# Shaping a minibinder against ArcA

A glutamate stands out on one helix of the aerobic respiration control protein ArcA, a negative charge among valine, leucine and isoleucine side chains. That helix, a second helix and the nearby loops form our target site.

The target sequence is: MQTPQILIVEDEQVTRNTLKSIFEAEGYAVFEASDGEEMNQILSDKSVNLVIMDINLPGKNGLLLARELREQADVALMFLTGRDNEVDKILGLEIGADDYITKPFNPRELTIRARNLLSRSMTPNTVQEEK

The starting minibinder, 70 residues long, is: SEREIRRRMVETLIRILEIANRRNVNSDYGFDGMEEEVERNLTDEDDRREVRRLFRELRALKRELRRLLQ

The predicted pose of the binder on its target:
Amino acid sequence: MQTPQILIVEDEQVTRNTLKSIFEAEGYAVFEASDGEEMNQILSDKSVNLVIMDINLPGKNGLLLARELREQADVALMFLTGRDNEVDKILGLEIGADDYITKPFNPRELTIRARNLLSRSMTPNTVQEEK
Amino acid sequence: SEREIRRRMVETLIRILEIANRRNVNSDYGFDGMEEEVERNLTDEDDRREVRRLFRELRALKRELRRLLQ
């Protein structure tokens, strides 16, 4: 079994460090990006199983990045949202997120939701060879 | 229907975000705060007119969705 690889996309350093600490304590490998450009670089260089992305990012908005990600990669996606707002939650899922979590997040809920998404994204499948 | 409203909200929001991104205008606020920032920082008049229209539509759709969720 390979160690699950998680990419955290969050511009706020305290939140990013908190997320990193939670997932590393669970034994995951964690990459960090503060914006969409850094996210794209990591995705091109590393194998990532789950992206956890803040909706509110500088430059290109997290919702737009998610739409583009769904068009380019089949990676699990979880949004971070800043409020318990049914409208924001519904729109995030409509755009293509697999799950979401509200800030401030509960570490146990976060890790359970991430584990569920990772189990689906890391399911073995027949892989077509690329030339 | 609720599904149609959600779909239209997403389409409208994505168009706004594409305009803001093309013009390098900050759109990192939540749904409620983004309108003021994007409208203030766009300098192209056609883009400002389009964005103003799109935000008006988004507000109307948001109000409708909230009524359905109550």

All structures and binding effects here are computed predictions that only experiments could confirm. Each round makes substitutions in the parent, meaning the best design so far, and is judged against it.

## Round 1

What comes of M9I in the binder's first helix and Y29E in its loop? The pair is predicted to be harmful. Neither the starting design nor this variant can be placed reliably on ArcA, so contacts cannot explain why.

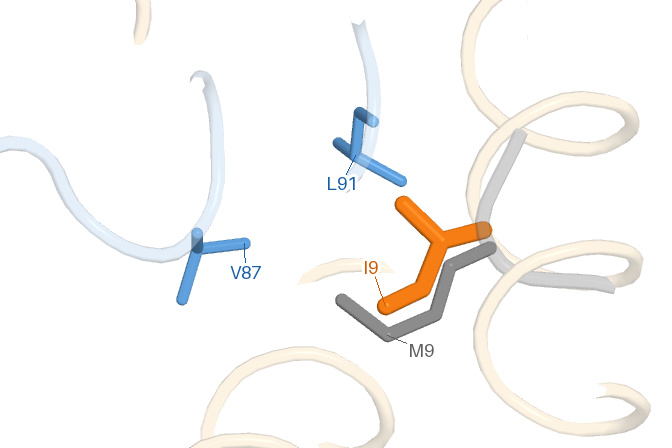
M9I beside target Val87 and Leu91, with the old side chain gray, the new one orange and target residues blue. Here and below, any dashes link polar atoms that lie close in one sampled model; the description keeps to bonds found in a majority of the models.

## Round 2

How does R6H in helix 1 fare with Y29L in the loop? The variant scores below the parent. It gives up an arginine's dependable charge and an aromatic ring, but with its position uncertain, neither loss can be blamed.

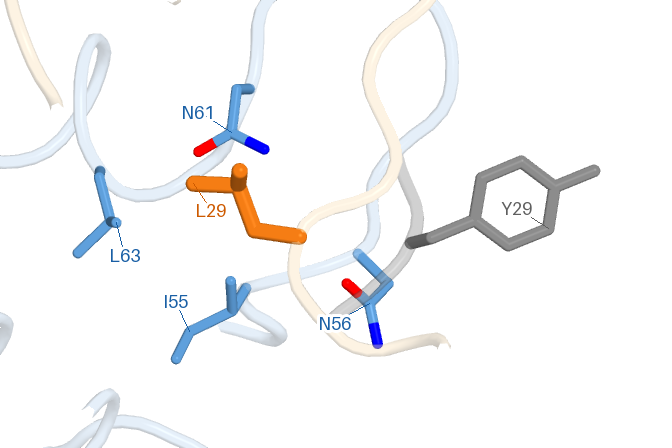
Y29L near target Ile55, Asn56, Asn61 and Leu63, with the old binder laid onto the new pose.

## Round 3

What about L17H in helix 1 with D32E in helix 2? These are predicted to be deleterious. A hydrophobic side chain turns polar and an acid lengthens, again without a trustworthy complex to interpret.

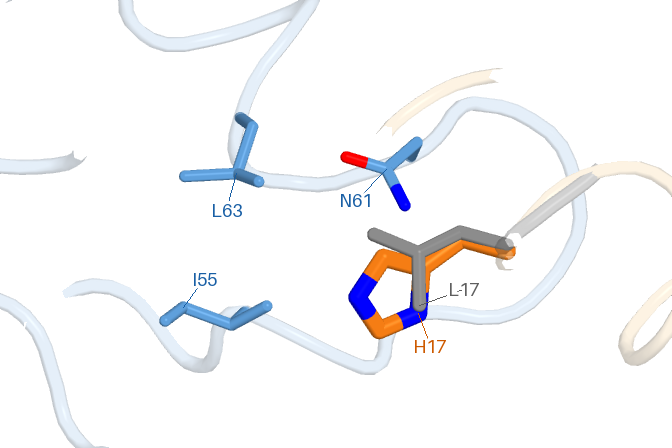
L17H near target Ile55, Asn61 and Leu63, with the old binder superimposed on the new pose.

## Round 4

Do E2F and R6K in helix 1, plus S27D in the loop, change matters? Together they score below the parent. The binding mode is still unresolved, and the starting design stays.

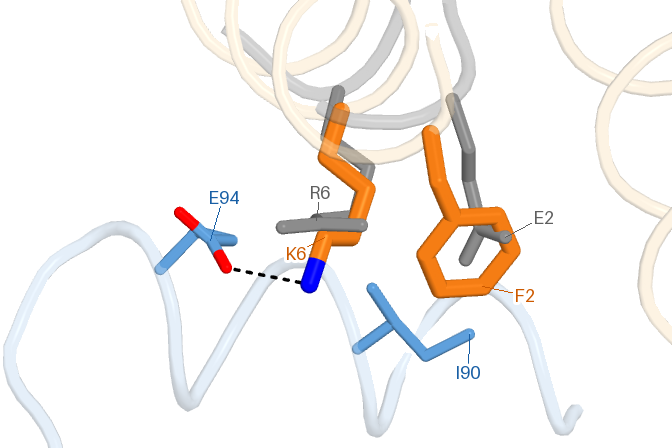
R6K and E2F with target Ile90 and Glu94.

## Round 5

What follows from M34R in helix 2 and L65Y in helix 3? The modelled interface improves, and both are carried forward. The binder now has a defined position, with Tyr65 against ArcA's Val87 and Ile90, while Arg34 makes no lasting contact. A broad ring plausibly covers those branched side chains well, although neither substitution is tested alone.

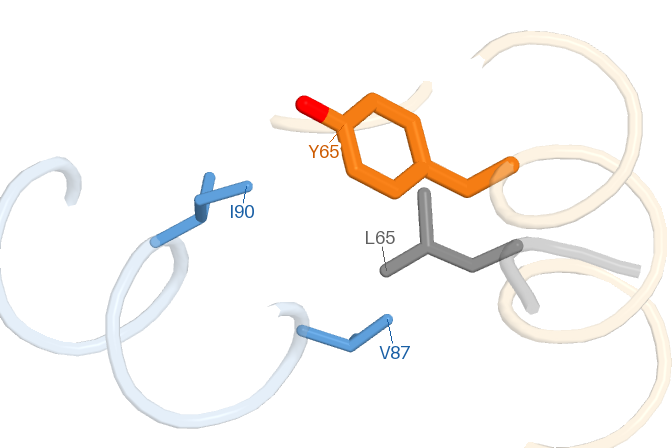
L65Y with target Val87 and Ile90.

## Round 6

How does this parent respond to R6H in helix 1 and F31Y in helix 2? It deteriorates sharply in the model, losing its defined position. The parent's Arg6 lies against target Ile90 and forms a salt bridge with Glu94, whereas Phe31 only grazes ArcA. Histidine, shorter and mostly uncharged, probably cannot replace that bridge, though the added hydroxyl at position 31 may matter too.

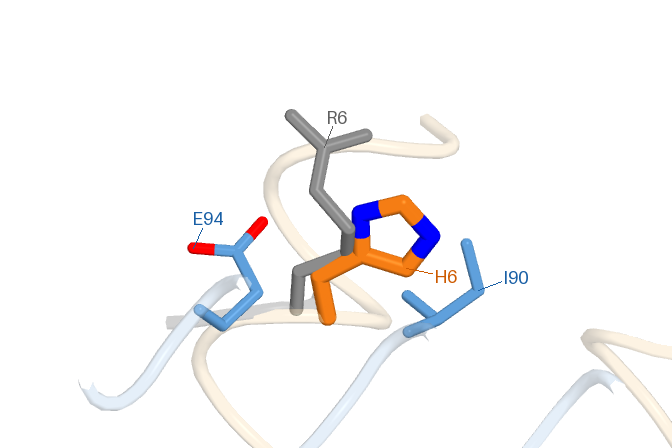
R6H with target Ile90 and Glu94.

## Round 7

What happens when helix 1 takes I14A and L17I? The design scores far below the parent and no longer docks convincingly. In the parent, Ile14 meets target Leu64 and Arg67, and Leu17 meets Asn61, Leu63 and Leu64. Alanine removes hydrophobic bulk and isoleucine moves a branch toward the backbone, so either could spoil the fit.

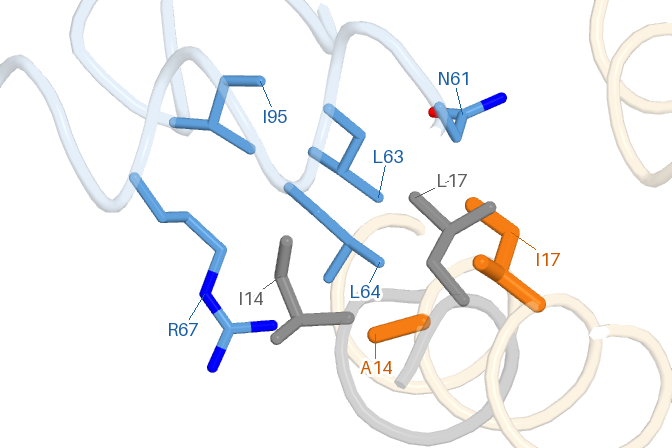
L17I and I14A with target Asn61, Leu63, Leu64, Arg67 and Ile95.

## Round 8

And if L17I is paired with V10E on the same helix? This is predicted to be very harmful, leaving no reliable complex. The binder's Val10 normally rests on ArcA's Glu94 and Ile95, so glutamate would likely bring like charges together beside a greasy surface. L17I, shared with the previous round, may also contribute.

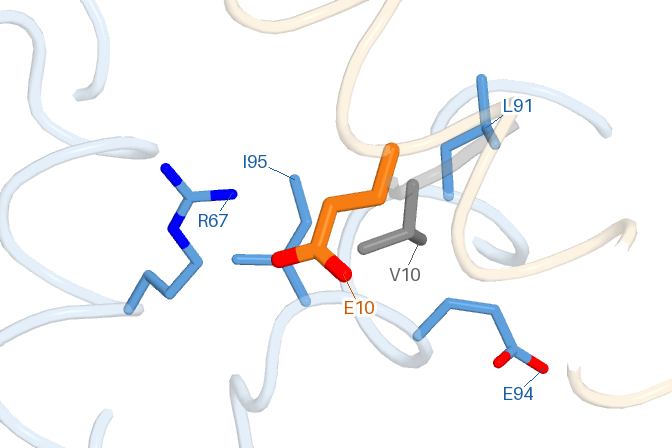
V10E with target Arg67, Leu91, Glu94 and Ile95.

## Round 9

Where do L13M in helix 1 and S27P and Y29D in the loop lead? The modelled interface deteriorates greatly, and the placement becomes uncertain. The parent's Leu13 only brushes target Leu63, Leu91 and Ile95, its Ser27 skims Asn61, and its Tyr29 has no consistent partner. Such light contacts explain little, though proline might distort the loop.

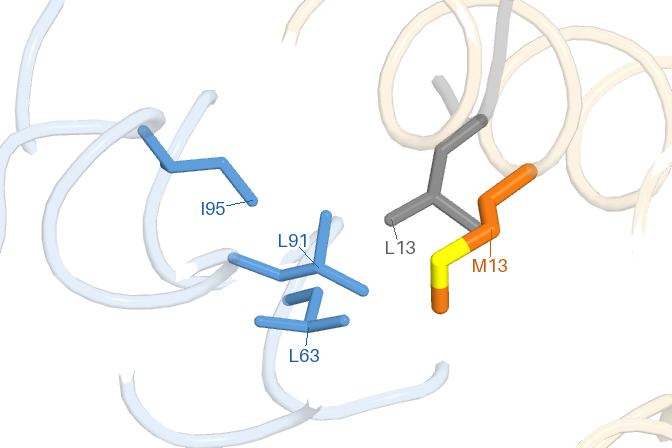
L13M with target Leu63, Leu91 and Ile95.

## Round 10

What do I14L and N21Y, both in helix 1, bring? They are predicted to be beneficial and join the parent. Leu14 keeps the contacts with target Leu64 and Arg67 and adds Leu63. Tyr21 lies on target Gly59 and Lys60, where asparagine meets Lys60 and Leu64, and the binder's Val10 now reaches ArcA's Leu91. The helix seems better seated, through either substitution or both.

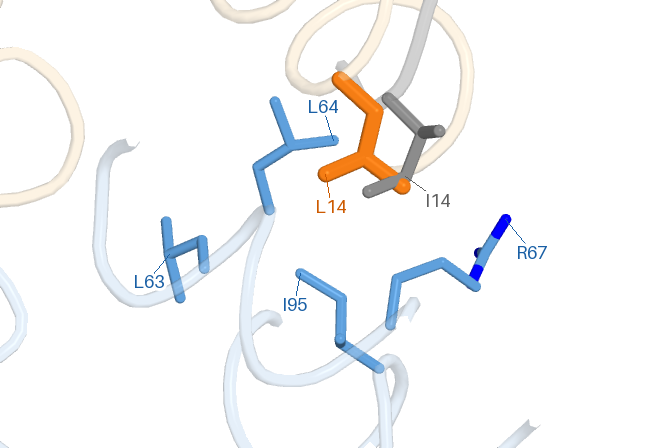
I14L with target Leu63, Leu64, Arg67 and Ile95.

## Round 11

How do two aromatic substitutions, L14Y in helix 1 and D28F in the loop, compare? They score below the parent. Tyr14 retains leucine's partners, reaches target Ile95 and hydrogen-bonds to the backbone of Leu63, while Phe28 stays peripheral. The binder's Glu18 loses target Leu64, but its Tyr21 and Tyr29 gain contacts. The contacts do not explain the result: touching more is not necessarily fitting better.

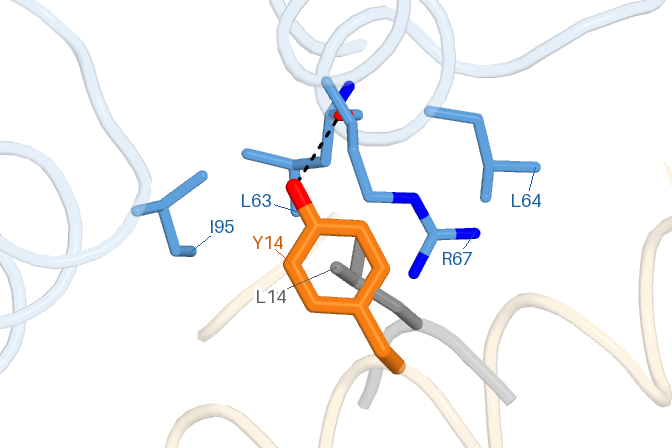
L14Y with target Leu63, Leu64, Arg67 and Ile95.

## Round 12

What is the effect of V10L in helix 1 with K62L in helix 3? The pair is predicted to be neutral and is not kept. Position 10 still meets target Leu91, Glu94 and Ile95, and position 62 still meets Val87. The binder's Phe31 gains target Val87 and its Arg66 bridges to Glu86, without a clear net benefit.

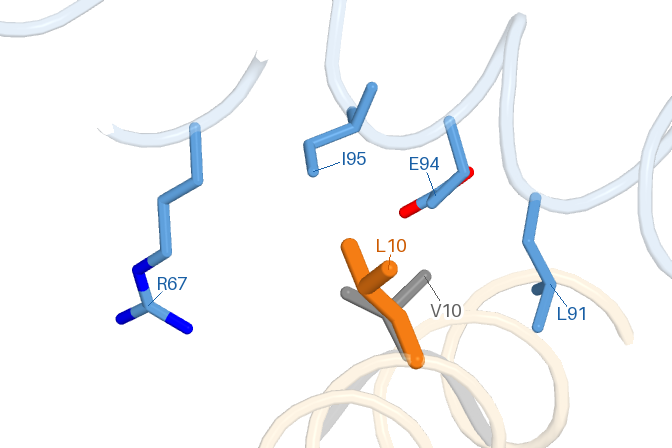
V10L with target Arg67, Leu91, Glu94 and Ile95.

## Round 13

What if the charges change, with M9R in helix 1 and R66E in helix 3? The modelled interface deteriorates. Met9 covers target Val87 and Leu91, but arginine keeps only Leu91, and Glu66 loses a faint contact with ArcA's Asn85 and Val87. The binder's Arg34 also ends up near target Arg83. Both reduced packing and charge repulsion are plausible causes.

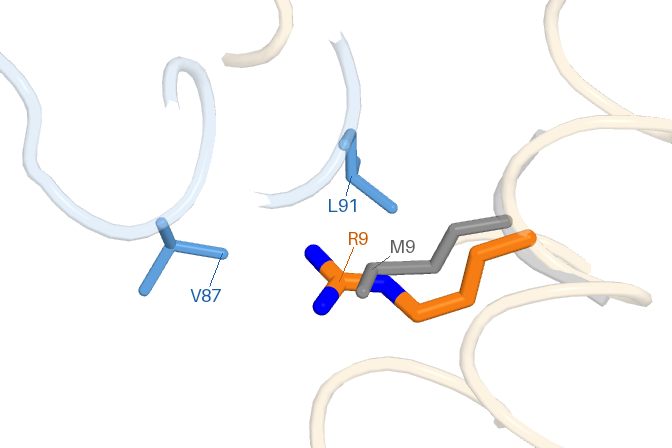
M9R with target Val87 and Leu91.

## Round 14

How does V10L in helix 1 behave alongside S27A in the loop and F31I in helix 2? The trio is predicted to be harmless but no better, so the parent stays. Leu10 keeps valine's partners, position 27 loses a backbone hydrogen bond to target Asn61, and position 31 stops grazing Asp88. Those edge contacts appear dispensable here.

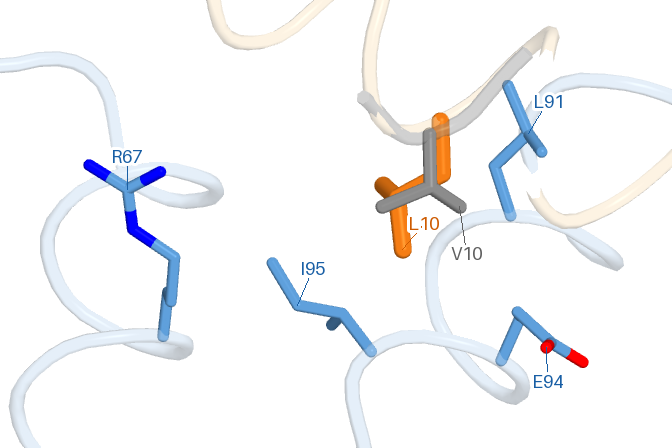
V10L among target Arg67, Leu91, Glu94 and Ile95.

## Round 15

What results from R6E and L14Y in helix 1 with Y29R in the loop? The combination is predicted to be strongly deleterious, with no dependable placement. Glu6 would face ArcA's Glu94, probably turning attraction into repulsion. Tyrosine may also crowd the space Leu14 fills beside target Leu63, Leu64 and Arg67, while the replaced Tyr29 has only marginal contacts.

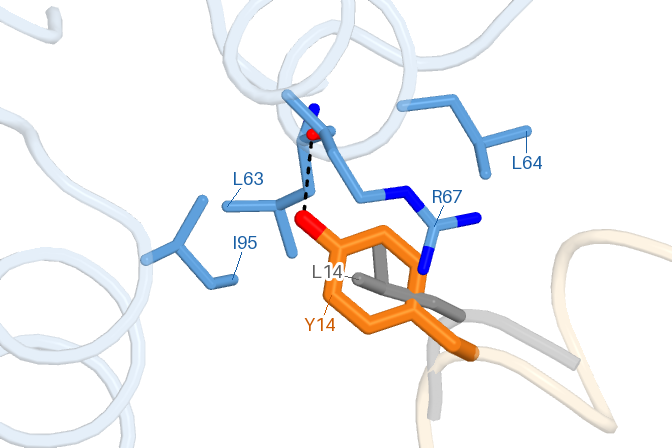
L14Y among target Leu63, Leu64, Arg67 and Ile95.

## Round 16

What about R6Q and L17N in helix 1, with D28E in the loop? The variant scores far below the parent and finds no settled position. Glutamine cannot form Arg6's salt bridge to target Glu94, and asparagine is presumably a poor stand-in for Leu17 against target Asn61 and Leu63. The parent's Asp28 hardly reaches ArcA's Asn56, but the three effects cannot be separated.

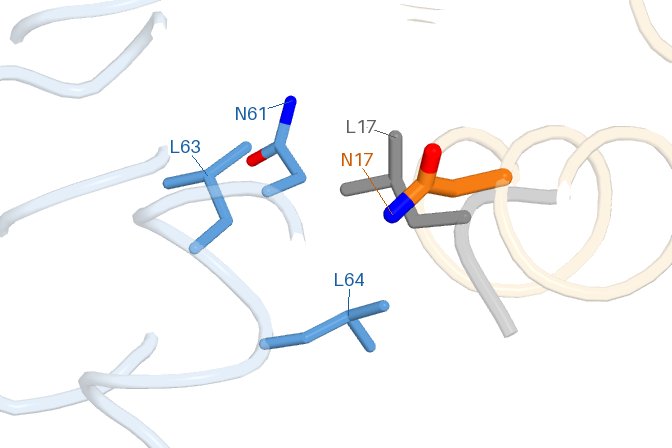
L17N with target Asn61, Leu63 and Leu64.

## Round 17

What does one substitution per helix, L13M, E35H and K62L, produce? The modelled interface improves greatly, and all three are kept. The binder shifts: Met13 lies on target Leu91 where Leu13 meets Leu63, Leu62 retains target Val87, and position 35 remains without a steady partner. The binder's Phe31 settles on Val87, and its Arg34 gains a hydrogen bond to ArcA's Asn56 and a salt bridge to Asp88.

The gain may come from this reseating as a whole. L13M belongs to a much poorer variant in round 9 and K62L to a neutral one in round 12, so neither can take the credit alone.

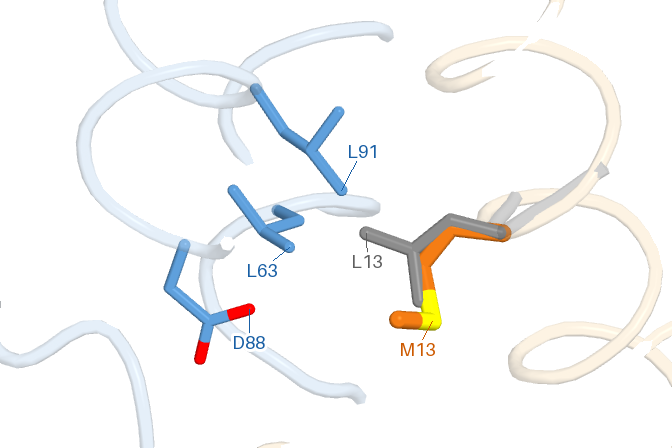
L13M with target Leu63, Asp88 and Leu91.

## Round 18

How do R6E, F31L and R66L, in helices 1, 2 and 3 respectively, affect this parent? They are predicted to be severely harmful, and the docking becomes unreliable. The binder gives up the arginines that bridge to target Glu94 and Glu86, along with the ring on Val87. Losing charge complementarity is a likely cause.

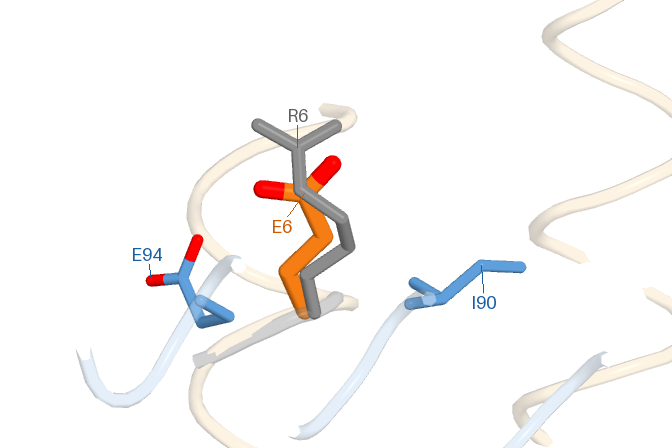
R6E with target Ile90 and Glu94.

## Round 19

What happens with A20N in helix 1 and D28G in the loop? The design scores far below the parent. Position 20 has no steady target contact either way, but glycine loses Asp28's packing against ArcA's Asn56. The binder shifts, and its Arg34 parts from target Asn56 and Asp88. A more flexible loop may undermine that polar network, though A20N could contribute.

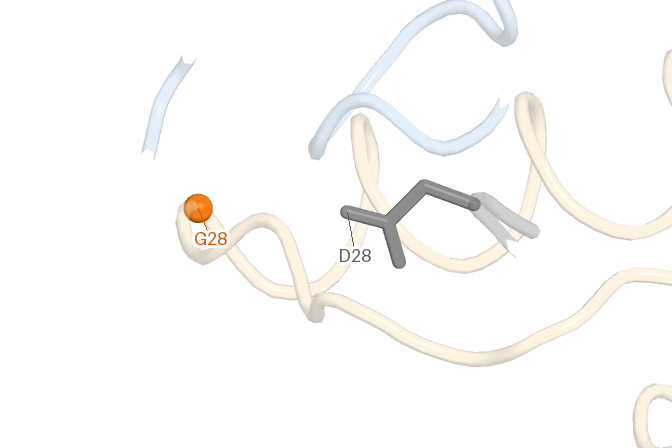
D28G with the old binder laid onto the new pose and no target residue close enough to draw.

## What ArcA wants from a binder

The best design comes from round 17 and scores far above the start. It carries L13M, I14L, N21Y, M34R, E35H, K62L and L65Y.

Its sequence is: SEREIRRRMVETMLRILEIAYRRNVNSDYGFDGRHEEVERNLTDEDDRREVRRLFRELRALLREYRRLLQ

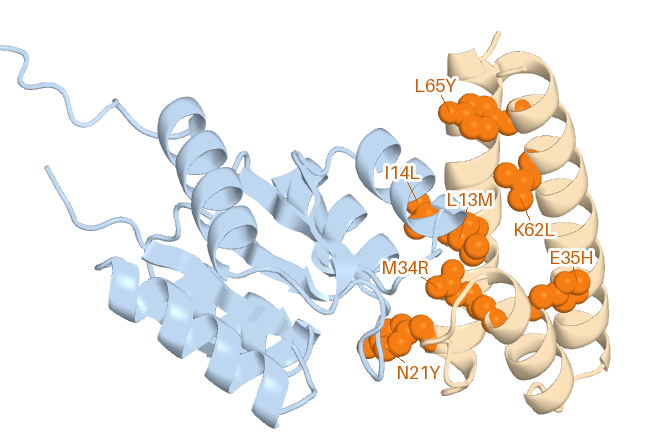
The final complex, with ArcA pale blue, the binder pale orange and side chains that differ from the start as orange spheres.

The predictions favor a mostly aliphatic face on the binder's first helix. Met9, Val10 and Met13 gather around target Leu91, with leucine apparently tolerated at position 10. The binder's Leu14 and Leu17 cover target Leu63 and Leu64, its Glu18 also leans on Leu64, and its Tyr21 reaches Gly59 and Lys60. From the other helices, hydrophobic Phe31, Leu62 and Tyr65 cover ArcA's Val87 and Ile90.

Around this core, the models favor arginines opposite the target's acids: binder Arg6 with Glu94, Arg34 with Asp88, and Arg66 with Glu86. The binder's Asp28 and Arg34 also engage target Asn56.

The predictions argue against replacing binder Arg6 or Leu17, charging positions 9 or 10, putting alanine or tyrosine at 14, or putting glycine at 28. Each warning comes from substitutions made in combination, so it applies most firmly to the variants actually modelled.